# Fitting a helical minibinder to an Emticicia transcriptional regulator

This site asks a binder to cover a long, largely hydrophobic helical surface while accommodating the charged side chains scattered along it. Burying nonpolar groups is generally favorable, whereas burying a charge costs hydration that a new partner may or may not repay. The target is an HTH-type transcriptional regulator from Emticicia, and the 88-residue minibinder meets it mainly through helices 1 and 3.

Target sequence: MKTEEIRQQFVQAWGVLGTSWGISRSMAQVHALLLLSKSEMSTEEVMEELKLSRGNVNMVLRDLVGWNLIYKQTKPGDRKEYFIAEHDIWQIAVRVITERKKREIMPAKQTVKMLMANATDTKDADQLHVKNMLSELNSFIEQMDTLSDLLLKAEKNALLKNVLKLMS

Starting binder: MTLENLLVLLKVLYNIVEKQAKKHPNPQLEELLAEIKDTYDIVKKAYKSGDEEERKQTLKGAIIMLVELFDKAWHITMEQKAEALANS

A model of the two together, with the target as the first chain:
Amino acid sequence: MKTEEIRQQFVQAWGVLGTSWGISRSMAQVHALLLLSKSEMSTEEVMEELKLSRGNVNMVLRDLVGWNLIYKQTKPGDRKEYFIAEHDIWQIAVRVITERKKREIMPAKQTVKMLMANATDTKDADQLHVKNMLSELNSFIEQMDTLSDLLLKAEKNALLKNVLKLMS
Amino acid sequence: MTLENLLVLLKVLYNIVEKQAKKHPNPQLEELLAEIKDTYDIVKKAYKSGDEEERKQTLKGAIIMLVELFDKAWHITMEQKAEALANS
């Protein structure tokens, strides 16, 4: 199997896996291309390699920079913008989970707590049922939020098992 | 990141998902439990191995898998709960 065929297979597979992280397929494909690159790539090089429009590539690169998955670089005397990916797998994981917390977990947590505050009549069987469903959802959100915090701290905490023991 | 910490994180995720699956049977959650268990077993094997190269490769792959499994757990469960509330 030729090196280019291996690279294309990786880019396609990464595109599928990346969508489960909540990033677009185009974001995952551009990210995979930059991960495989030994050096920075210009916008134009990304366009050529993936056969994507300039508008699409510009939007995707901006989003990837916003997730801190890639870094923009400029060179003195060169009008082109260049991009290089973060290559530390652990840092990539940290940044994906951080965006999940900001974009989905924290808003869900705030919304559910507000809805629970409105369901106060426990003598109404329907309202009690809804309150119990919201309580279960809140418990799940809190458990996932706690797990995300532990994941983000795991690199710096040599004894994570002791933290979980205190939480049980 | 260590393999020991990864085992703990996978176990916690498994327990969270198992709790949800017991409350309401869902084929997607059952498949997810199997995926988490498979990942846990792979990491545990590498953790007990004397082969440092196997440990390093397993750590990298399992970090990616943990993020994927976390996101699956979140989206599958949030969709299920939202649907249940809309129908109540």
């Amino acid at each position: 199997m030729k090196t280019e065929e291996i690279r294309q297979q990786f880019v396609q597979a990464w595109g599928v896996l990346g969508t489960s992280w909540g990033i677009s397929r185009s974001m995952a494909q551009v990210h995979a291309l930059l991960l495989l690159s030994k050096s920075e790539m210009s916008t134009e090089e990304v366009m050529e390699e993936l056969k994507l429009s300039r508008g699409n590539v510009n939007m995707v690169l901006r989003d990837l920079v916003g997730w801190n998955l890639i870094y923009k670089q400029t060179k003195p005397g060169d009008r082109k913008e260049y991009f290089i990916a973060e290559h530390d797998i652990w840092q990539i994981a940290v940044r994906v989970i951080t965006e999940r917390k900001k974009r989905e977990i924290m808003p869900a947590k705030q919304t559910v707590k507000m809805l629970m505050a409105n369901a106060t009549d426990t003598k109404d069987a329907d309202q009690l049922h809804v309150k119990n469903m919201l309580s279960e959802l809140n418990s799940f959100i809190e458990q996932m939020d706690t797990l995300s915090d532990l994941l983000l701290k795991a690199e710096k905490n040599a004894l994570l098992k002791n933290v979980l023991k205190l939480m049980s | 990141m260590t393999l020991e910490n990864l085992l703990v994180l996978l176990k916690v995720l498994y327990n969270i998902v198992e709790k949800q699956a017991k409350k309401h049977p869902n084929p997607q959650l059952e498949e997810l439990l199997a995926e988490i268990k498979d990942t846990y077993d792979i990491v545990k094997k590498a953790y007990k191995s004397g082969d440092e190269e196997e440990r390093k490769q397993t750590l990298k792959g399992a970090i990616i898998m943990l993020v994927e499994l976390f996101d699956k757990a979140w989206h599958i469960t949030m969709e299920q709960k939202a649907e249940a509330l809309a129908n109540s």

All structures and changes in binding here come from computation, not measurement. Each step applies script-chosen substitutions to the template, meaning the best design so far. Substitutions are always in the binder.

## The helix 3 face and the N-terminal end

Step 1 makes I63L and L66A, which in this model appear to leave the binder no better or worse at binding. In helix 3, L63 keeps target I89 and W90 and adds A93, while the short A66 loses target L151. The gain and loss may offset each other, or both may be minor. The starting design remains the template.

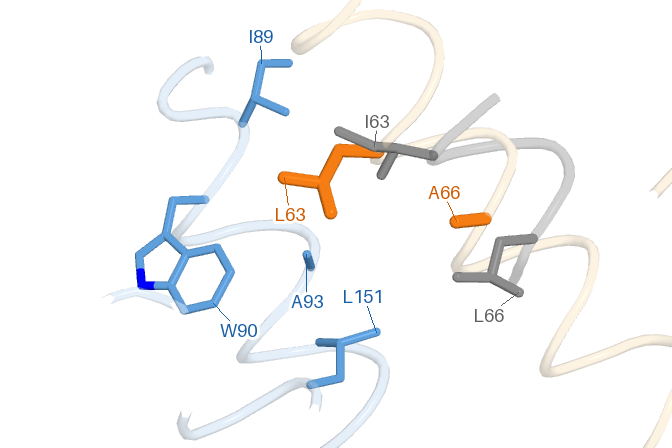
I63L and L66A beside target I89, W90, A93 and L151, with old side chains gray, new ones orange and target residues blue. Here and below, any dashes link polar atoms that lie close in one sampled model; the discussion ignores those that don't recur across predictions.

Step 2 pairs N5T with K81Y and, according to the structural model, leaves binding essentially unaffected. In helix 1, T5 gives up hydrogen bonds to the target backbone at A154 and N157. Y81 swaps a salt bridge with target E136 for a hydrogen bond and stays against L137. Neither original polar interaction seems essential, and the template stands.

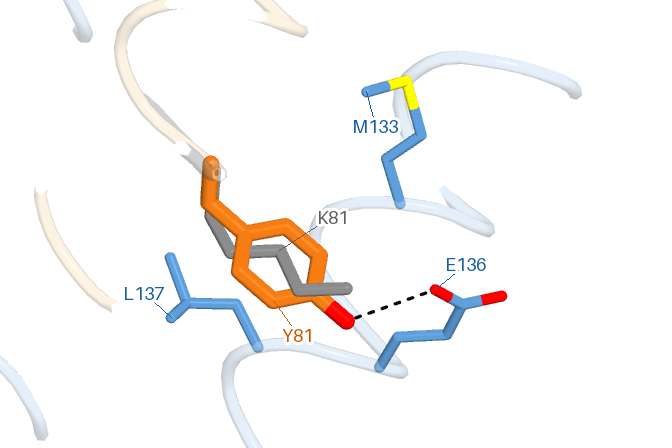
K81Y with target M133, E136 and L137.

What M1K and M78T do to predicted binding in step 3 is leave it about as is. The N-terminal lysine lets go of target W90 and A154, and T78 trades target L137 and I141 for W14 while keeping F140. New packing along binder helix 1 may compensate. Neither substitution is kept.

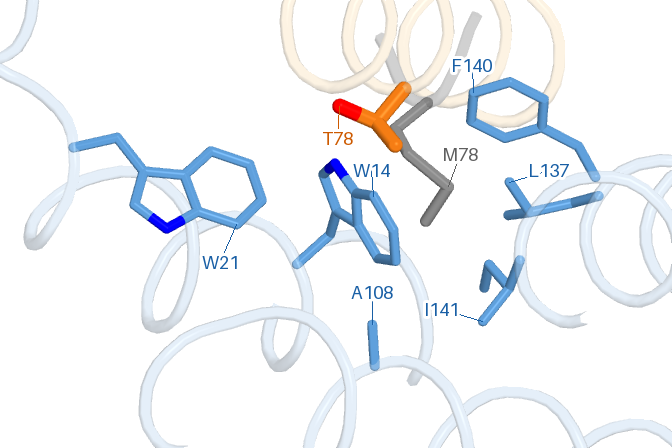
M78T among target W14, L137, F140 and I141.

When it comes to E68M and H75R in step 4, computed binding stays roughly where it was. M68 rests on target L17 as the glutamate does, and R75 drops the hydrogen bond to target E104 without finding another partner. That bond looks dispensable in this pairing, and the template is unchanged.

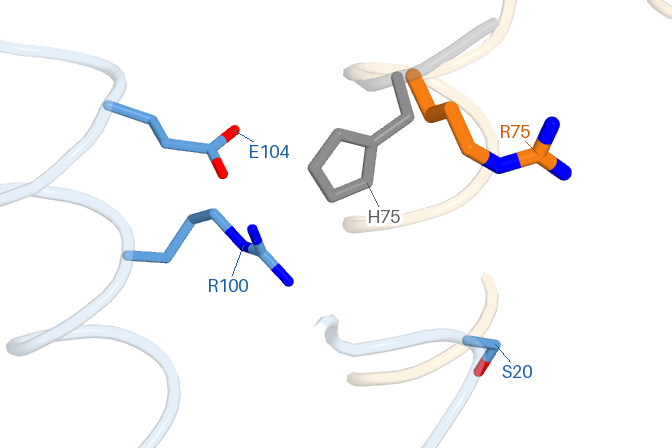
H75R near target S20, R100 and E104.

## The central hydrophobic patch and its surroundings

In step 5, the modelled grip of the F70I and K81Y variant neither tightens nor loosens appreciably. The smaller I70 retains target I97 and L147 but loses I105, M144 and S148, and Y81 again hydrogen-bonds to target E136. The ring at binder position 70 may contribute less than its broad contact suggests. The pair is not adopted.

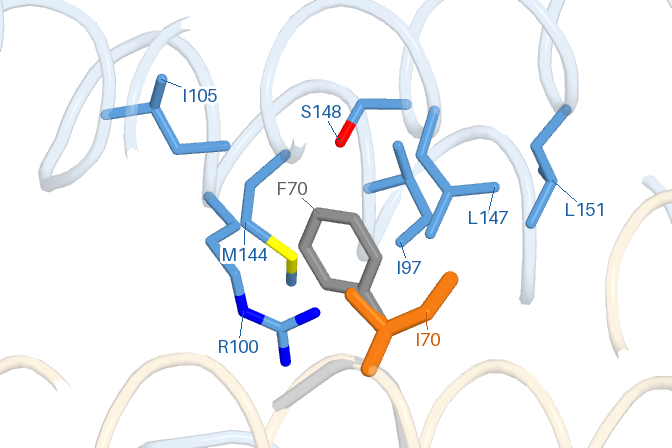
F70I among target I97, I105, M144, L147 and S148.

The step 6 variant, I16L with W74M, is predicted to bind less tightly than the template and is dropped. Binder W74 hydrogen-bonds to target E104 and lies against I105, A108, F140, I141 and M144, whereas methionine reaches only M144. On helix 1, L16 keeps target Q143 but leaves F140, M144 and L147. Both substitutions uncover the same hydrophobic patch, so either could be responsible.

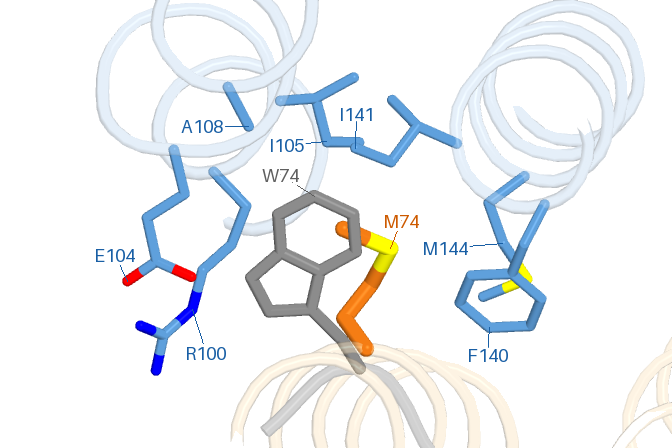
W74M with target E104, I105, A108, F140, I141 and M144.

Step 7 brings N5I and W74F, which in this model appear to make the binder neither better nor worse. F74 lacks the indole NH that bonds to target E104, yet still lies against E104, I105 and M144. I5 replaces hydrogen bonds with nonpolar contact at target A154. The template stays, but a smaller aromatic ring seems sufficient at position 74.

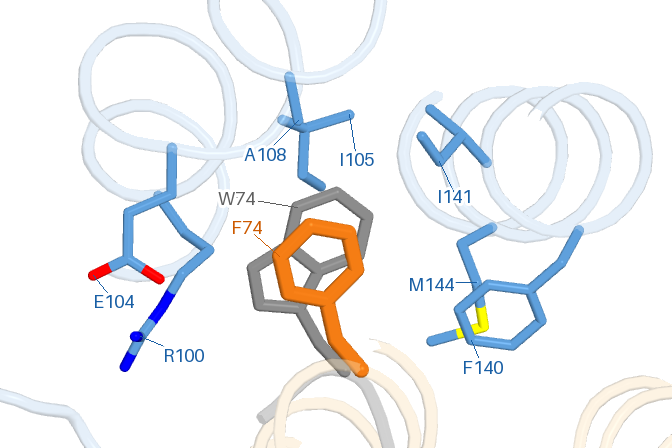
W74F with target E104, I105, F140 and M144.

Step 8 introduces V8I and E79A, and the structural model has binding largely unaffected. I8 stays on target L164 but leaves K161, and binder position 79 has no lasting target contact as either residue. So small a change in the interface fits the result, and neither substitution is retained.

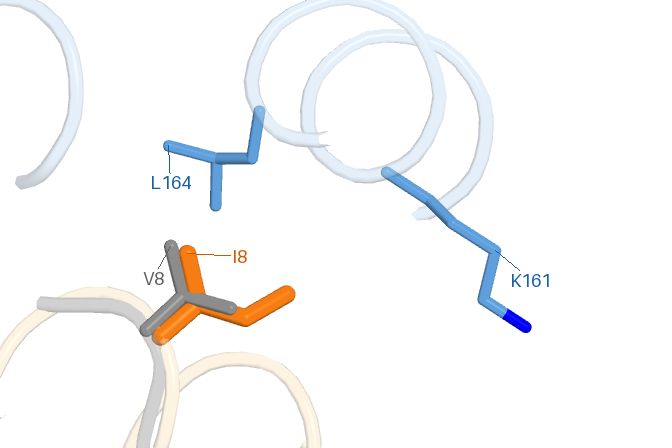
V8I beside target K161 and L164.

What E68T and D71A do to predicted binding in step 9 is strengthen it. T68 keeps target L17 and gains a hydrogen bond to W21. A71 leaves target W21 and exchanges a salt bridge with R100 for simple packing, while binder W74 loses its hydrogen bond to target E104. Removing the carboxylates may lower the cost of shedding water here, though neither substitution can be credited alone. This variant becomes the template.

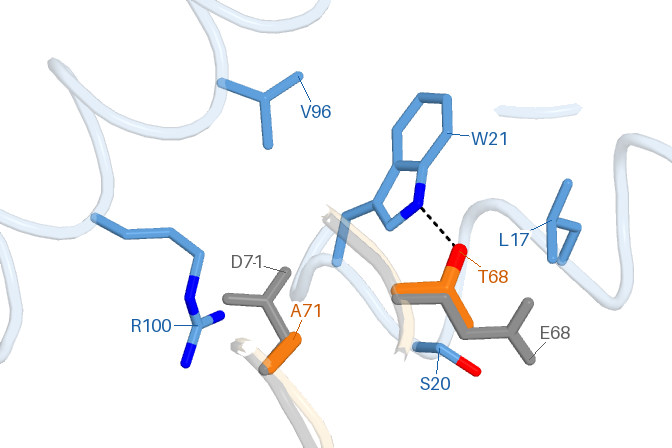
E68T and D71A with target L17, S20, W21, V96 and R100.

With L13K and S88D in step 10, computed binding gets far worse, and the pair is discarded. The variant cannot be placed reliably on the target, so its contacts are unknown. In the template, binder L13 lies on target M144 and L147, and the C-terminal S88 touches target M133. Forcing a lysine into the hydrophobic center is a plausible cause, but the aspartate also brings charge to a nonpolar neighbor.

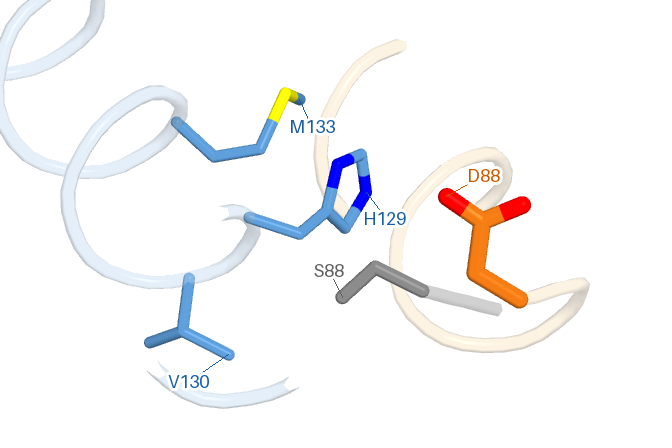
S88D near target H129, V130 and M133.

In step 11, the modelled grip of the F70S and W74F variant tightens. S70 only grazes target M144 and L147, F74 covers target E104, I105, F140 and M144, and binder H75 gains packing against target E104. With so much packing given up, the contacts do not readily explain the gain; less bulk may let helix 3 settle better. W74F is roughly neutral in step 7, but with another partner and template, so credit stays with the pair. Both join E68T and D71A in the template.

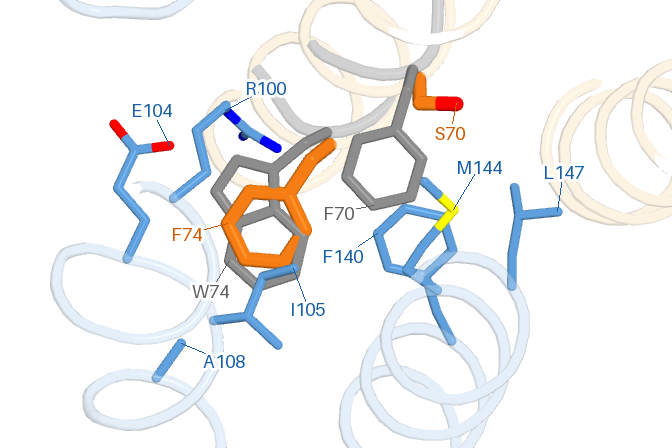
F70S and W74F among target E104, I105, F140, M144 and L147.

## The surface around target L151 and the interface edges

The step 12 variant, L66F with A84L, is expected to bind about as tightly as the template. F66 adds target L147 to its contact with L151, and L84 settles onto target M133. Binder L9 loses target L147, however, so some packing may simply be redistributed. The template is retained.

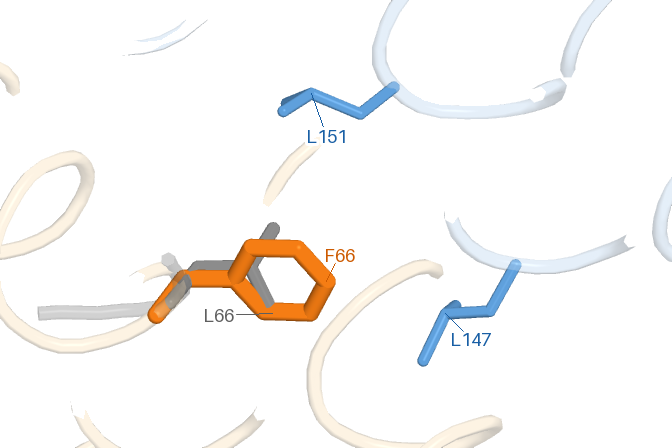
L66F against target L147 and L151.

Step 13 makes L66I and A71L, which in this model appear to leave the binder worse at binding. I66 still meets target L151, L71 touches target W21 as well as R100, and binder L9 again loses target L147. Leucine may crowd the space that alanine fits, or the β-branched isoleucine may suit helix 3 less well. Neither is carried forward.

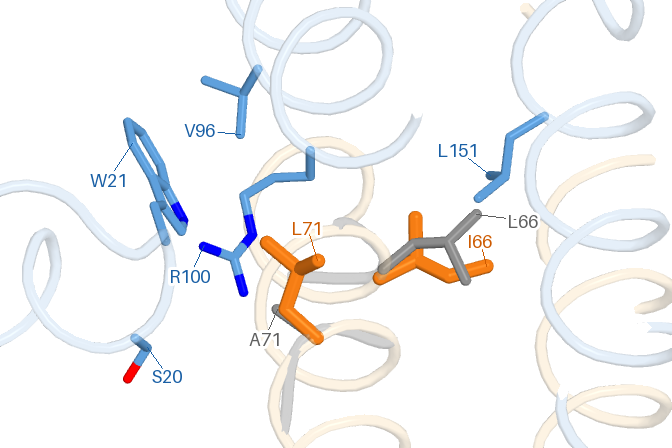
L66I and A71L with target W21, V96, R100 and L151.

Step 14 combines E4W with N5S and, according to the structural model, leaves binding much the same. Neither binder position holds a steady target contact in the current template. W4 reaches target L160 and S5 brushes target A154, but contact at this edge seems to add little. The template stays.

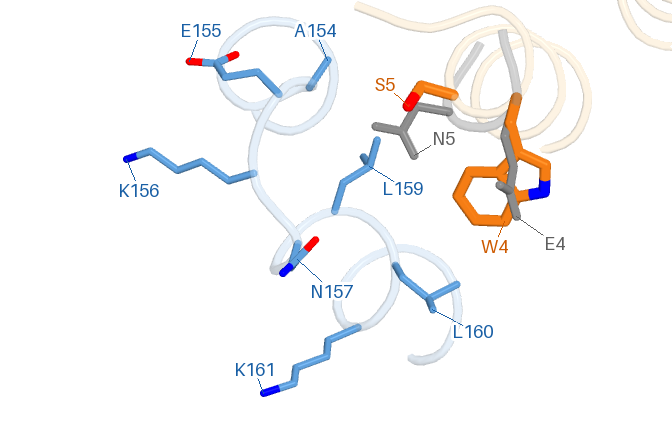
E4W and N5S beside target A154, N157, L160 and K161.

What V8A and L66Y do to computed binding in step 15 is leave it about level. Even alanine at position 8 reaches target L164. Y66 spans target L147 and L151 as phenylalanine does, while binder L9 loses target L150. Position 66 appears to accept a ring without clear benefit, and the pair is set aside.

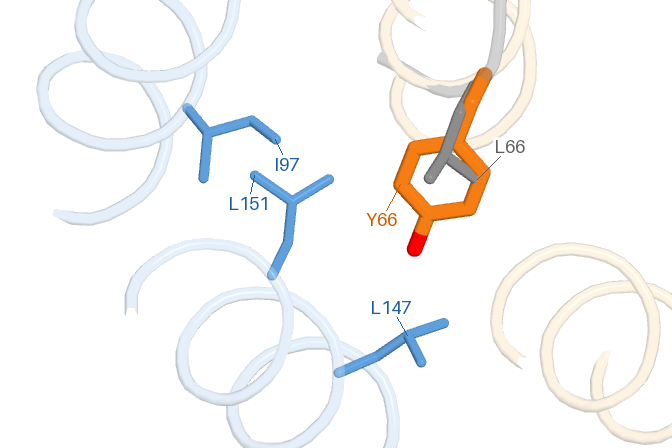
L66Y with target I97, L147 and L151.

As for I16V and A73S in step 16, predicted binding stays about where it was. V16 loses target M144 but holds F140 and Q143, and S73, like alanine, only skims target F140 and M144. Valine perhaps preserves enough cover over this patch. The template does not change.

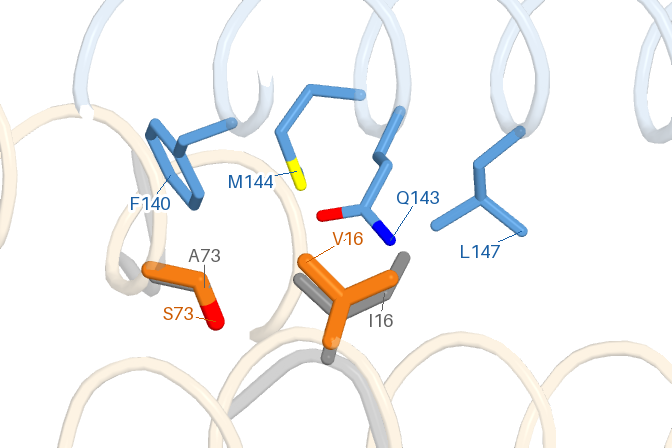
I16V and A73S with target F140, Q143, M144 and L147.

In step 17, the modelled grip of the M1Y and I64Y variant loosens, and it is dropped. Y1 keeps target W90 but loses A154. Y64 extends from target I89 to W14 and W21, while binder T68 loses target L17 and binder H75 loses a hydrogen bond to target R100. The larger ring may displace helix 3, although a cost from M1Y cannot be excluded.

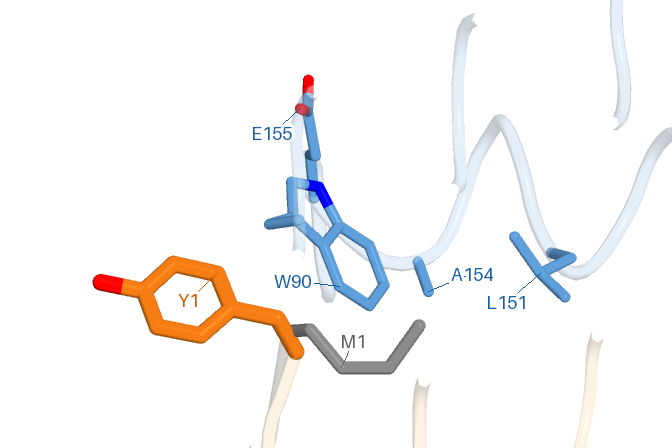
M1Y near target W90, L151, A154 and E155.

The step 18 variant, N5S with A73L, is predicted to bind about as tightly as the template and is not kept. S5 again just brushes target A154. L73 gains packing on target F140 and M144, but binder L9 and V12 lose target L147, and binder L13 loses target M144. Helix 3 may be gaining at the expense of helix 1.

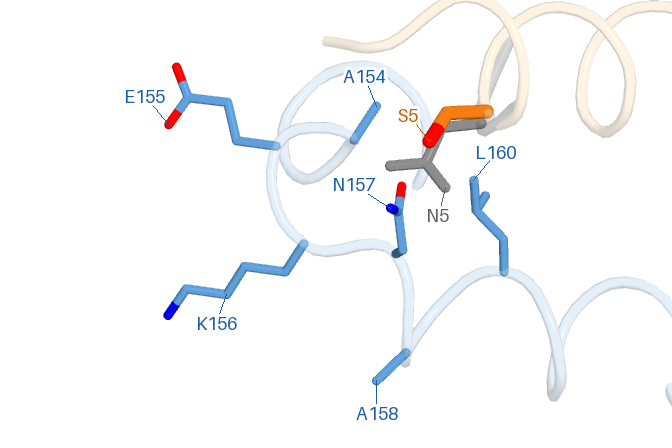
N5S beside target A154, N157 and L160.

## The whole interface

The best design is the step 11 template, carrying E68T, F70S, D71A and W74F. It is predicted to bind far better than the starting binder, and its interface is modelled with confidence.

Final binder: MTLENLLVLLKVLYNIVEKQAKKHPNPQLEELLAEIKDTYDIVKKAYKSGDEEERKQTLKGAIIMLVTLSAKAFHITMEQKAEALANS

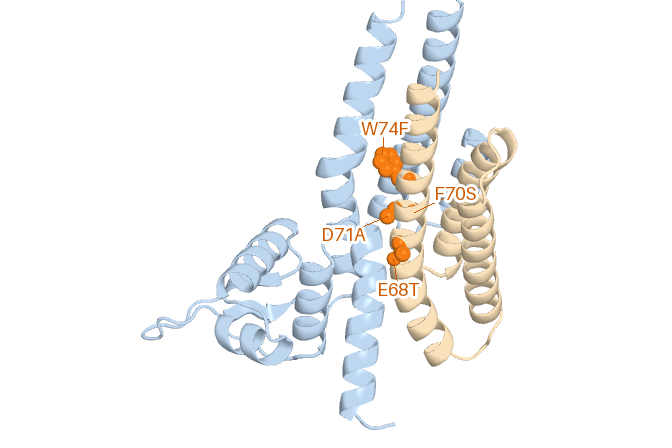
The final complex, with the target pale blue, the binder pale orange and side chains that differ from the start as orange spheres.

The predictions favor a continuous nonpolar face. Binder L9, V12, L13 and I16 cover the target stretch from F140 to L151, and binder I63, I64 and V67 cover target I89 to I97. Farther along helix 3, M78 and L85 meet target M133, L134, L137 and I141. An aromatic ring at binder position 74 suits the patch around target I105, F140 and M144, and phenylalanine is enough.

In the middle of helix 3, the predictions favor small, uncharged side chains, with the evidence coming from pairs: threonine at 68 to hydrogen-bond with target W21 alongside alanine at 71 against target R100, and serine at 70 alongside F74. Binder positions 4, 5, 8 and 81 look tolerant, and position 66 accepts alanine or an aromatic ring.

The combinations to avoid, on these predictions, are charges at binder positions 13 and 88, reduced hydrophobic cover from 16 and 74, leucine at 71 with isoleucine at 66, and tyrosines at 1 and 64. On this target, a well-seated helix appears to matter more than extra side-chain bulk.